# Changing a Minibinder Against a DUF1580 Domain Protein: Course Notes

The target was a DUF1580 domain-containing protein from Planctomycetia; the sequence used may be only one domain of it. The binder was a minibinder of 94 residues.

Target sequence: MVANPSTPNRNDSEPDPLRLLTEDVIPLKDVPAELPNRVDVSSVWRWAMRGVGGIRLETVKVGGKKLTSRQAVTRFIRATSRN

Starting binder sequence: QQYNIKSPEELKRLMIEVGKEAKRELKELLGEEGYKPKKPLPEYELPKYSLLKKFLIVYEAFKENPDNISEEDFVNASMALNVYARKKEYLENQ

Predicted complex (target, then binder):
């Protein structure tokens, strides 16, 4: 199942700051408000720092803060929901 | 792309200058100061509103530690400035 010749495997979990910065950027603290279920901010931080099932929430660091994007949150939810 | 930022000092100056201008533009777009009026923006102003809001999220994050700029912060904030400048130019040239 090596179906991705244009995107090496090591890039799937690596954040891409340019991608995130061109998407709908939001601070991690605002992610719970974007979700239909009740989610603690601490869970969002764990998604960014440790991930779930080897999948991390993509983030970009600016001014010592981690930011993400609405699109990155959607990608994370979809990827972790398959498990 | 529009900014060739060579130092953390230049980055800090530009982030402050551009961020303050973006704040002013957002306030003008929404009306008076503060969280004034919930009247819907005209549809043609929504792209500018969205651009300003997204950039200001980055600006506010940067502003919390303006004097302690890591290499990662430098690269990311510089990219954010250039993304903002490019999109703003696009909107202004339509």
């Amino acid at each position: 199942m090596v179906a991705n010749p244009s995107t090496p495997n090591r890039n799937d979990s690596e954040p891409d700051p340019l991608r995130l910065l061109t998407e709908d950027v939001i601070p991690l603290k605002d992610v719970p408000a974007e979700l239909p279920n009740r989610v603690d901010v601490s869970s969002v931080w764990r998604w960014a720092m440790r991930g779930v099932g080897g999948i991390r929430l993509e983030t970009v660091k600016v001014g010592g803060k981690k930011l993400t994007s609405r699109q990155a949150v959607t990608r994370f939810i979809r990827a972790t929901s398959r498990n | 792309q529009q900014y060739n930022i060579k130092s953390p000092e230049e980055l800090k100056r530009l982030m402050i200058e551009v961020g303050k201008e973006a704040k002013r533009e957002l306030k003008e777009l929404l009306g008076e100061e503060g969280y004034k009026p919930k009247k819907p923006l005209p549809e043609y102003e929504l792209p500018k509103y969205s651009l300003l809001k997204k950039f200001l999220i980055v600006y506010e994050a940067f502003k919390e530690n303006p004097d302690n700029i890591s290499e990662e912060d430098f690269v990311n904030a510089s990219m954010a400035l250039n993304v903002y400048a490019r999109k703003k130019e696009y909107l202004e040239n339509q």

The site on the target had three parts. A helix offered Pro17, Leu18, Leu21 and Thr22, and ran into a loop with the acidic pair Glu23 and Asp24. Next to it lay a strand, Val25 to Pro27. A second pair of strands carried Val60, Lys61, Val62, Lys65 and Leu67, joined by a loop at Gly63 and Gly64. The surface was therefore a mixture of greasy patches, exposed backbone and a few charges. The binder met it with its helices 2 and 3 and the loop between them.

Every structure and every outcome below was computed by a structure prediction model; nothing was measured in a laboratory. Each trial was compared with the baseline, meaning the best design so far.

1. Trial 1 made the mutation A77E. Ala77, in binder helix 3, made only a light contact with the target's Val62. Predicted affinity was essentially unchanged, so the baseline stayed as it was. In the model, Glu77 packed against Val62 and hydrogen-bonded to the backbone of Gly63. Meanwhile the binder's Val58 and Asp73 lost their packing on Val62, Ala61 lost Lys65, and Asp73 packed on Lys61 instead. The new contacts were possibly offset by those lost nearby.

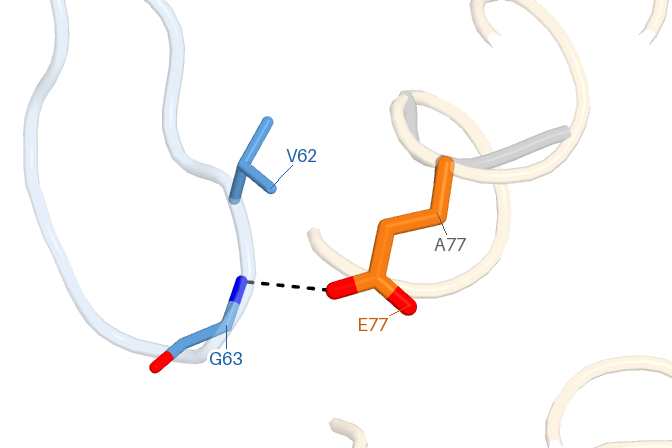
Close-up of A77E, with the old side chain in gray, the new one in orange and the target's Val62 and Gly63 in blue. Only one of the repeated predictions is pictured each time, with dashes for its possible hydrogen bonds; the discussion ignores those that don't recur across predictions.

2. Trial 2 combined E64R + N76L. Glu64, in helix 2, packed on the target's Lys65 and formed a salt bridge with it. Asn76, in helix 3, packed on Pro17 and Val60 and hydrogen-bonded to the backbone of Lys61. The pair was predicted to weaken binding greatly, and the baseline was kept. The model gave no reliable placement for the variant, so its new contacts cannot be read. Leucine's side chain cannot hydrogen-bond as Asn76 had, which may have contributed, but the two mutations were not separated.

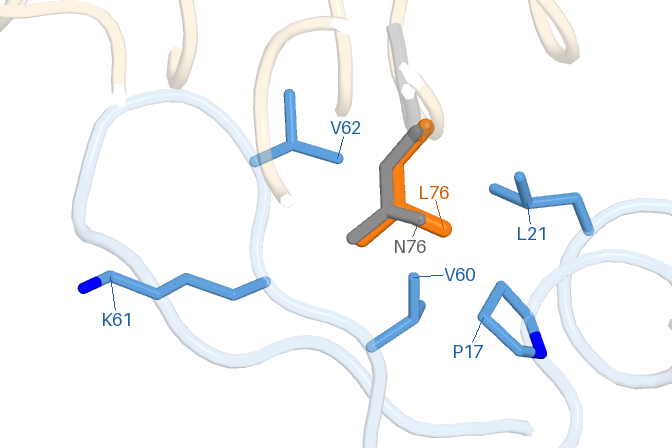
Close-up of N76L, laid onto the earlier design's pose, with the target's Pro17, Leu21, Val60, Lys61 and Val62.

3. Trial 3 made the mutation A61P. Ala61, in helix 2, packed on the target's Val62, Lys65 and Leu67. Predicted affinity was lower, and the baseline did not change. Pro61 kept only Lys65, and the neighbouring Glu64 lost its packing on that same lysine. Proline fits poorly within a helix, so a local disturbance of helix 2 is a likely reason.

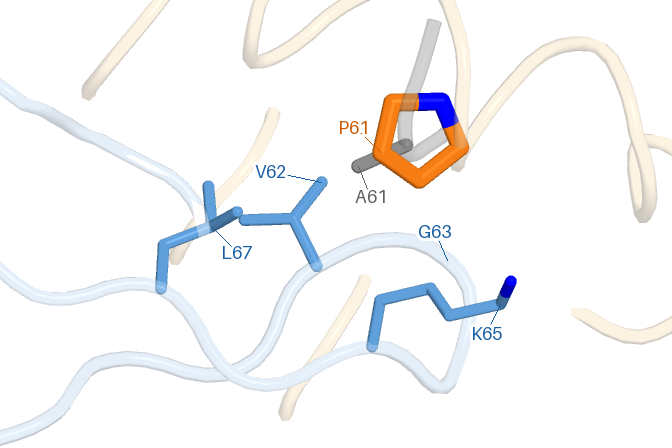
Close-up of A61P, with the target's Val62, Gly63, Lys65 and Leu67.

4. Trial 4 combined P66I + V83I. Pro66, in the loop after helix 2, had no steady contact with the target; Val83, in helix 3, packed on Thr22. Together they were predicted to strengthen binding, and this design became the new baseline. Ile83 reached Leu21 as well as Thr22, while Ile66 still had no steady contact. Asp73 also gained a salt bridge with Lys61. The larger greasy side chain at 83 probably helped cover Leu21, though the trial alone cannot exclude a part for P66I.

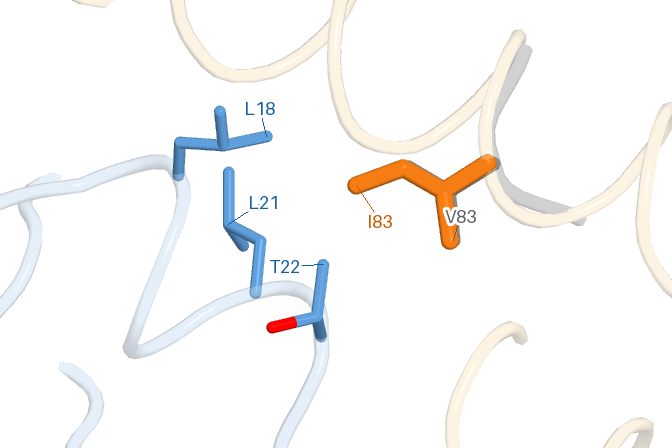
Close-up of V83I, with the target's Leu18, Leu21 and Thr22.

5. Trial 5 combined E64D + M79F. Glu64 held its packing and salt bridge with Lys65, and Met79, in helix 3, packed on Leu18 and Leu21. The predicted affinity barely moved, and the baseline was retained. Asp64 kept both interactions with Lys65. Phe79 kept both leucines and added Thr22, but Ile83 lost Leu21. Each mutation preserved the general character of its side chain, acidic or greasy, which may be why so little changed.

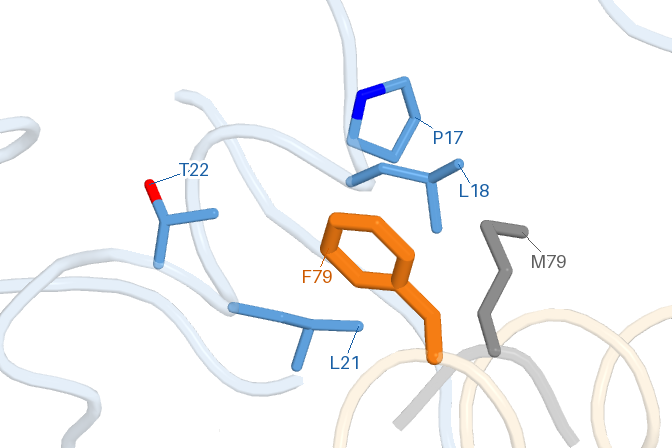
Close-up of M79F, with the target's Pro17, Leu18, Leu21 and Thr22.

6. Trial 6 combined E64P + I83K. Glu64 again packed on and salt-bridged Lys65; Ile83 packed on Leu21 and Thr22. Predicted affinity was far lower, so the baseline stood. No trustworthy placement came out of the model, and the new contacts are unknown. A proline within helix 2 and a charged lysine facing Leu21 are both plausible causes, and nothing here tells them apart.

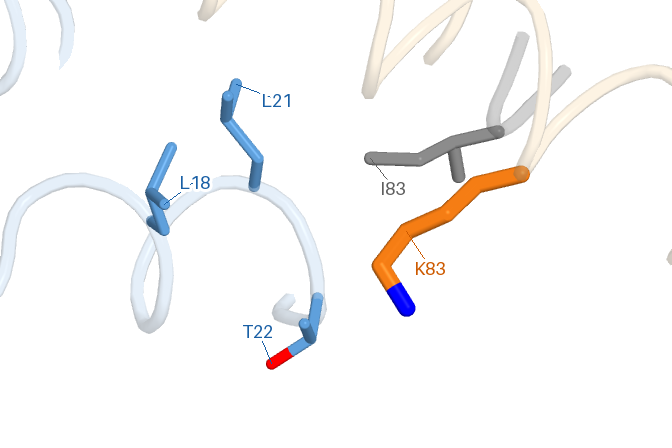
Close-up of I83K, with the target's Leu18, Leu21 and Thr22.

7. Trial 7 combined K54R + N76W. Lys54, at the target's acidic loop, packed on Asp24 and formed a salt bridge with it. Asn76 packed on Pro17 and Val60 and hydrogen-bonded to the backbone of Lys61. The double mutant was predicted to bind much more weakly and was not carried forward. Arg54 kept its contacts with Asp24 and added a hydrogen bond to the backbone of Glu23. Trp76 packed on Pro17, Leu18, Leu21 and Val60 but lost the bond to Lys61's backbone, and Asp73 lost its salt bridge with Lys61. The extra greasy contact perhaps did not repay the lost polar ones.

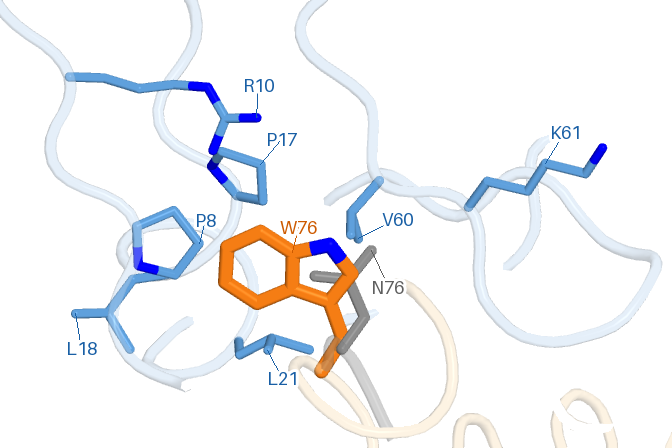
Close-up of N76W, with the target's Pro8, Arg10, Pro17, Leu18, Leu21, Val60 and Lys61.

8. Trial 8 combined N65H + K87L. Asn65, in the loop after helix 2, packed on Gly63; Lys87, near the end of helix 3, made slight contact with Thr22. Predicted affinity was lower, leaving the baseline in place. His65 packed on both Gly63 and Gly64, while Leu87 had no steady contact. Elsewhere, Phe62 gained packing on Val62, Asp73 gained a hydrogen bond to the backbone of Gly64, and Ala61 lost Val62. These mixed changes do not clearly explain the drop.

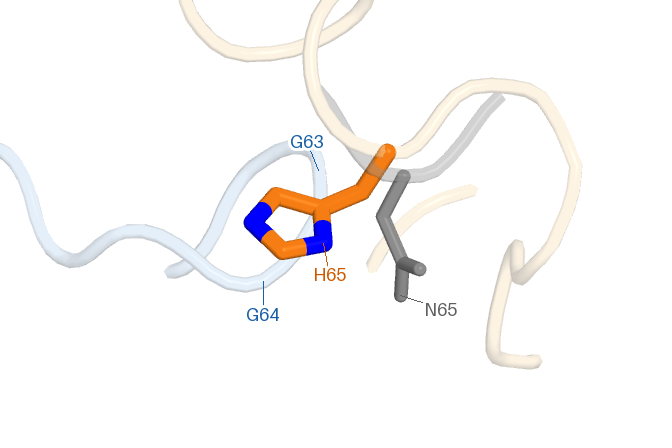
Close-up of N65H, with the target's Gly63 and Gly64.

9. Trial 9 combined K54R + A77R. Lys54 packed on and salt-bridged Asp24, and Ala77 touched Val62 only lightly. The result was a much lower predicted affinity, and the baseline remained. Again the model offered no dependable placement to examine. Arg77 would bring positive charge towards a region containing Lys61 and Lys65, a possible problem, but the effects of the two mutations cannot be divided.

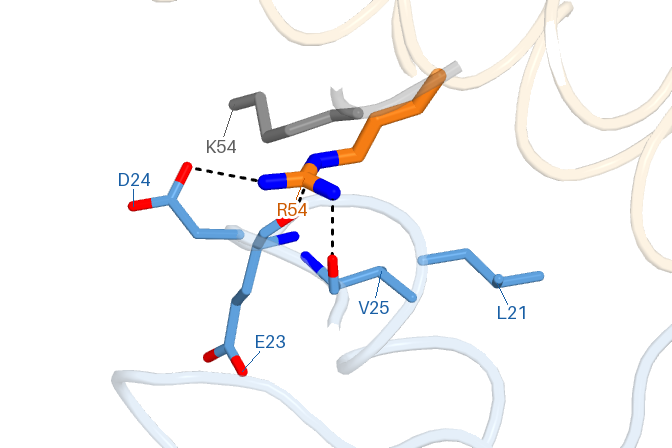
Close-up of K54R, with the target's Leu21, Glu23, Asp24 and Val25.

10. Trial 10 made the mutation K54S, replacing the lysine that packed on and salt-bridged Asp24. This single mutation was predicted to strengthen binding and gave the new baseline. Ser54 packed on Val25 and hydrogen-bonded to its backbone. The salt bridge to Asp24 was gone, as was the one between Asp73 and Lys61. A short polar side chain appears to suit the exposed backbone here better than a long charged one.

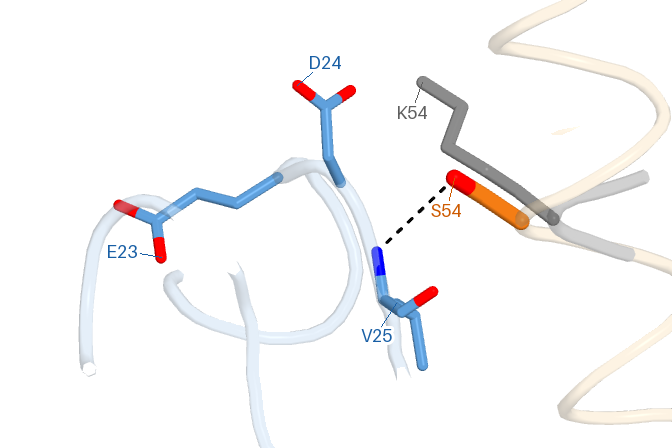
Close-up of K54S, with the target's Glu23, Asp24 and Val25.

11. Trial 11 made the mutation D73W. Asp73, in helix 3, packed on Val62 and hydrogen-bonded to the backbone of Gly63. The change was predicted to weaken binding severely, and the baseline was kept. Trp73 packed on Val62 and Gly63 but made no hydrogen bond. Losing a small acidic group for a bulky aromatic one probably cost more than the added packing returned.

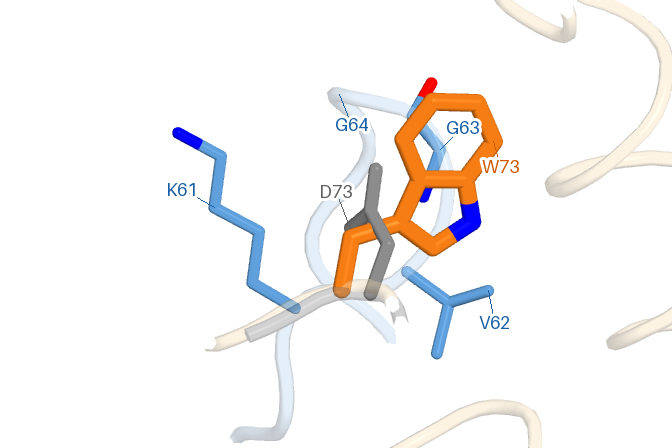
Close-up of D73W, with the target's Lys61, Val62, Gly63 and Gly64.

12. Trial 12 combined I57T + E60D. Ile57, in helix 2, packed on Val25, Ile26, Pro27 and Leu67; Glu60, in the same helix, had no steady contact. Predicted affinity was higher, and the design became the new baseline. Thr57 kept all four packing partners and added a hydrogen bond to the backbone of Val25, while Asp60 remained without steady contact. Val58 gained Val25, and Ser54 packed on Asp24 rather than Val25. Ala80 lost Leu21 and Ile83 lost Leu18. Threonine's added polarity is a likely benefit, but E60D was not tested apart from it.

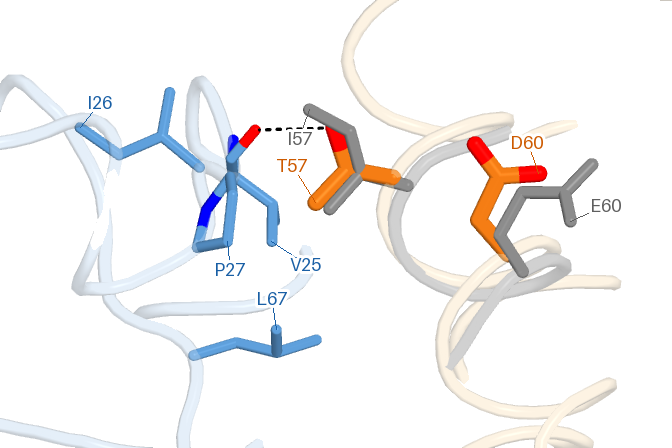
Close-up of I57T + E60D, with the target's Val25, Ile26, Pro27 and Leu67.

13. Trial 13 made the mutation E64K. In this baseline Glu64 packed on Lys65 without a steady salt bridge. Predicted affinity was about level, and the baseline was unchanged. Lys64 packed on Lys65 too. With no salt bridge left to lose, reversing the charge may have mattered little.

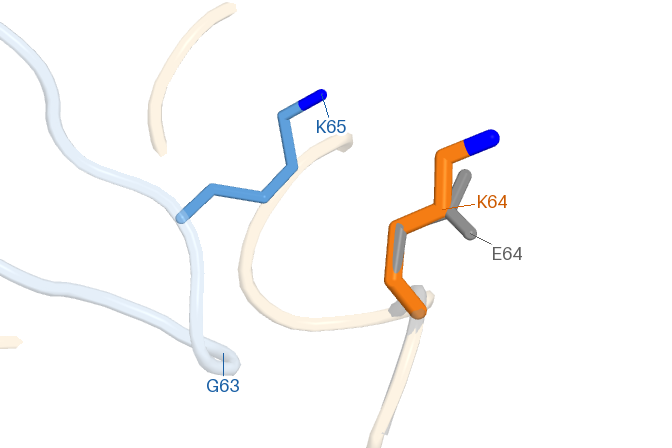
Close-up of E64K, with the target's Gly63 and Lys65.

14. Trial 14 combined S54R + N65Q. Ser54 packed on Asp24 and hydrogen-bonded to the backbones of Glu23 and Val25; Asn65 packed on Gly63 and hydrogen-bonded to its backbone. The pair was predicted to weaken binding by a wide margin, so the baseline held. Arg54 packed on Glu23 and Asp24 and salt-bridged Asp24, and Gln65 kept only its packing. Glu64 regained a salt bridge with Lys65, and Asp73 gained packing on Gly63. However, Thr57 lost Pro27 and its bond to Val25's backbone, and Val58 lost Val25. The lost hydrogen bonds probably outweighed the new charge pairing.

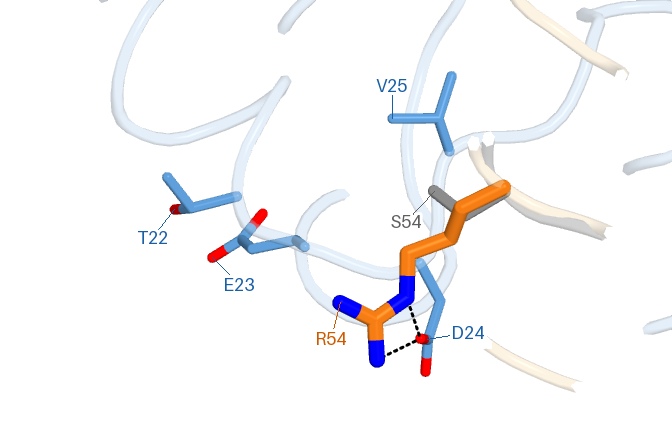
Close-up of S54R, with the target's Thr22, Glu23, Asp24 and Val25.

15. Trial 15 made the mutation K48R. Lys48, in helix 2, had no steady contact with the target. Predicted affinity stayed about where it was, and the baseline did not move. Arg48 made no steady contact either. One positive side chain had replaced another away from the interface, so little effect would be expected.

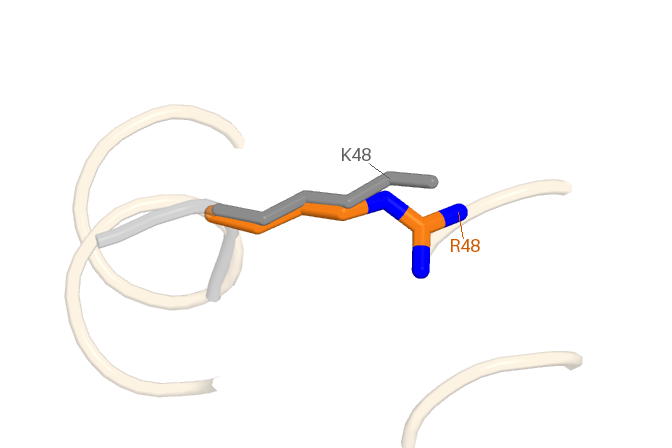
Close-up of K48R, where no target residue is close enough to be drawn.

16. Trial 16 combined L11A + I83V. Leu11, in helix 1, had no steady contact with the target, and Ile83 packed on Leu21 and Thr22. Predicted affinity was lower, and the baseline was retained. Val83 kept Thr22 but lost Leu21, and Ala11 made no steady contact. Asn76 gained Leu21 but lost Val60, Glu72 lost Lys61, and Asp73 lost Val62. The smaller side chain at 83 may have covered the target less well, though L11A could also have contributed.

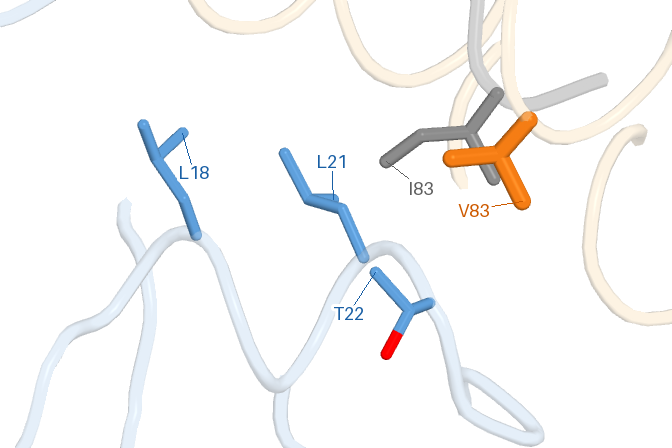
Close-up of I83V, with the target's Leu18, Leu21 and Thr22.

The best design overall was the one from trial 12. It carried K54S, I57T, E60D, P66I and V83I, and its predicted affinity was far higher than that of the starting design.

Final binder sequence: QQYNIKSPEELKRLMIEVGKEAKRELKELLGEEGYKPKKPLPEYELPKYSLLKSFLTVYDAFKENIDNISEEDFVNASMALNIYARKKEYLENQ

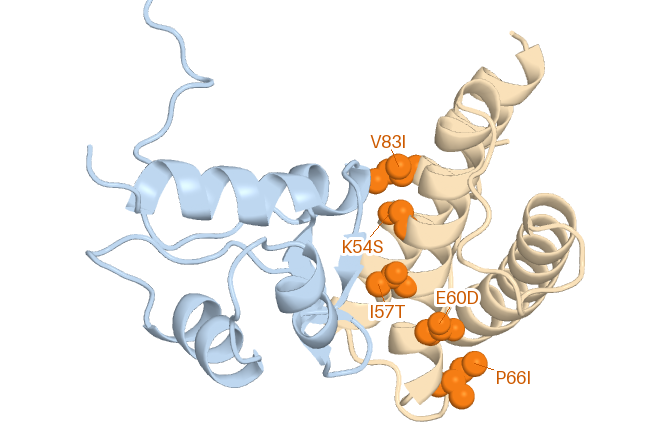
The whole final complex, with the target in pale blue, the binder in pale orange and the side chains that differ from the start as orange spheres.

What did this target want from a binder? The predictions favored small polar side chains on helix 2 facing the target's Glu23 to Val25 stretch. Serine at 54 outdid lysine on its own, and arginine there appeared only in pairs that did much worse. Threonine at 57 joined greasy packing to a backbone hydrogen bond, although its gain came together with E60D. Nearby, Ala61 was best left small and free of proline.

On helix 3, the predictions favored keeping Asp73, since tryptophan there did badly by itself. They also favored keeping Asn76, which bonded to the backbone of Lys61; leucine and tryptophan both failed there, but only within pairs. Facing Leu21 and Thr22, position 83 seemed to want a greasy side chain, with isoleucine ahead of valine in two paired trials. Position 79 accepted methionine or phenylalanine. In the loop between the helices, Asn65 was the safer choice at Gly63, again on paired evidence.

Position 64 was more forgiving: aspartate, in a pair, and lysine, alone, changed little. The main things to avoid were proline within helix 2, bulky replacements for side chains that bond to the target's backbone, and the assumption that more packing or another salt bridge must help. All of this remains a set of predictions until binding is measured.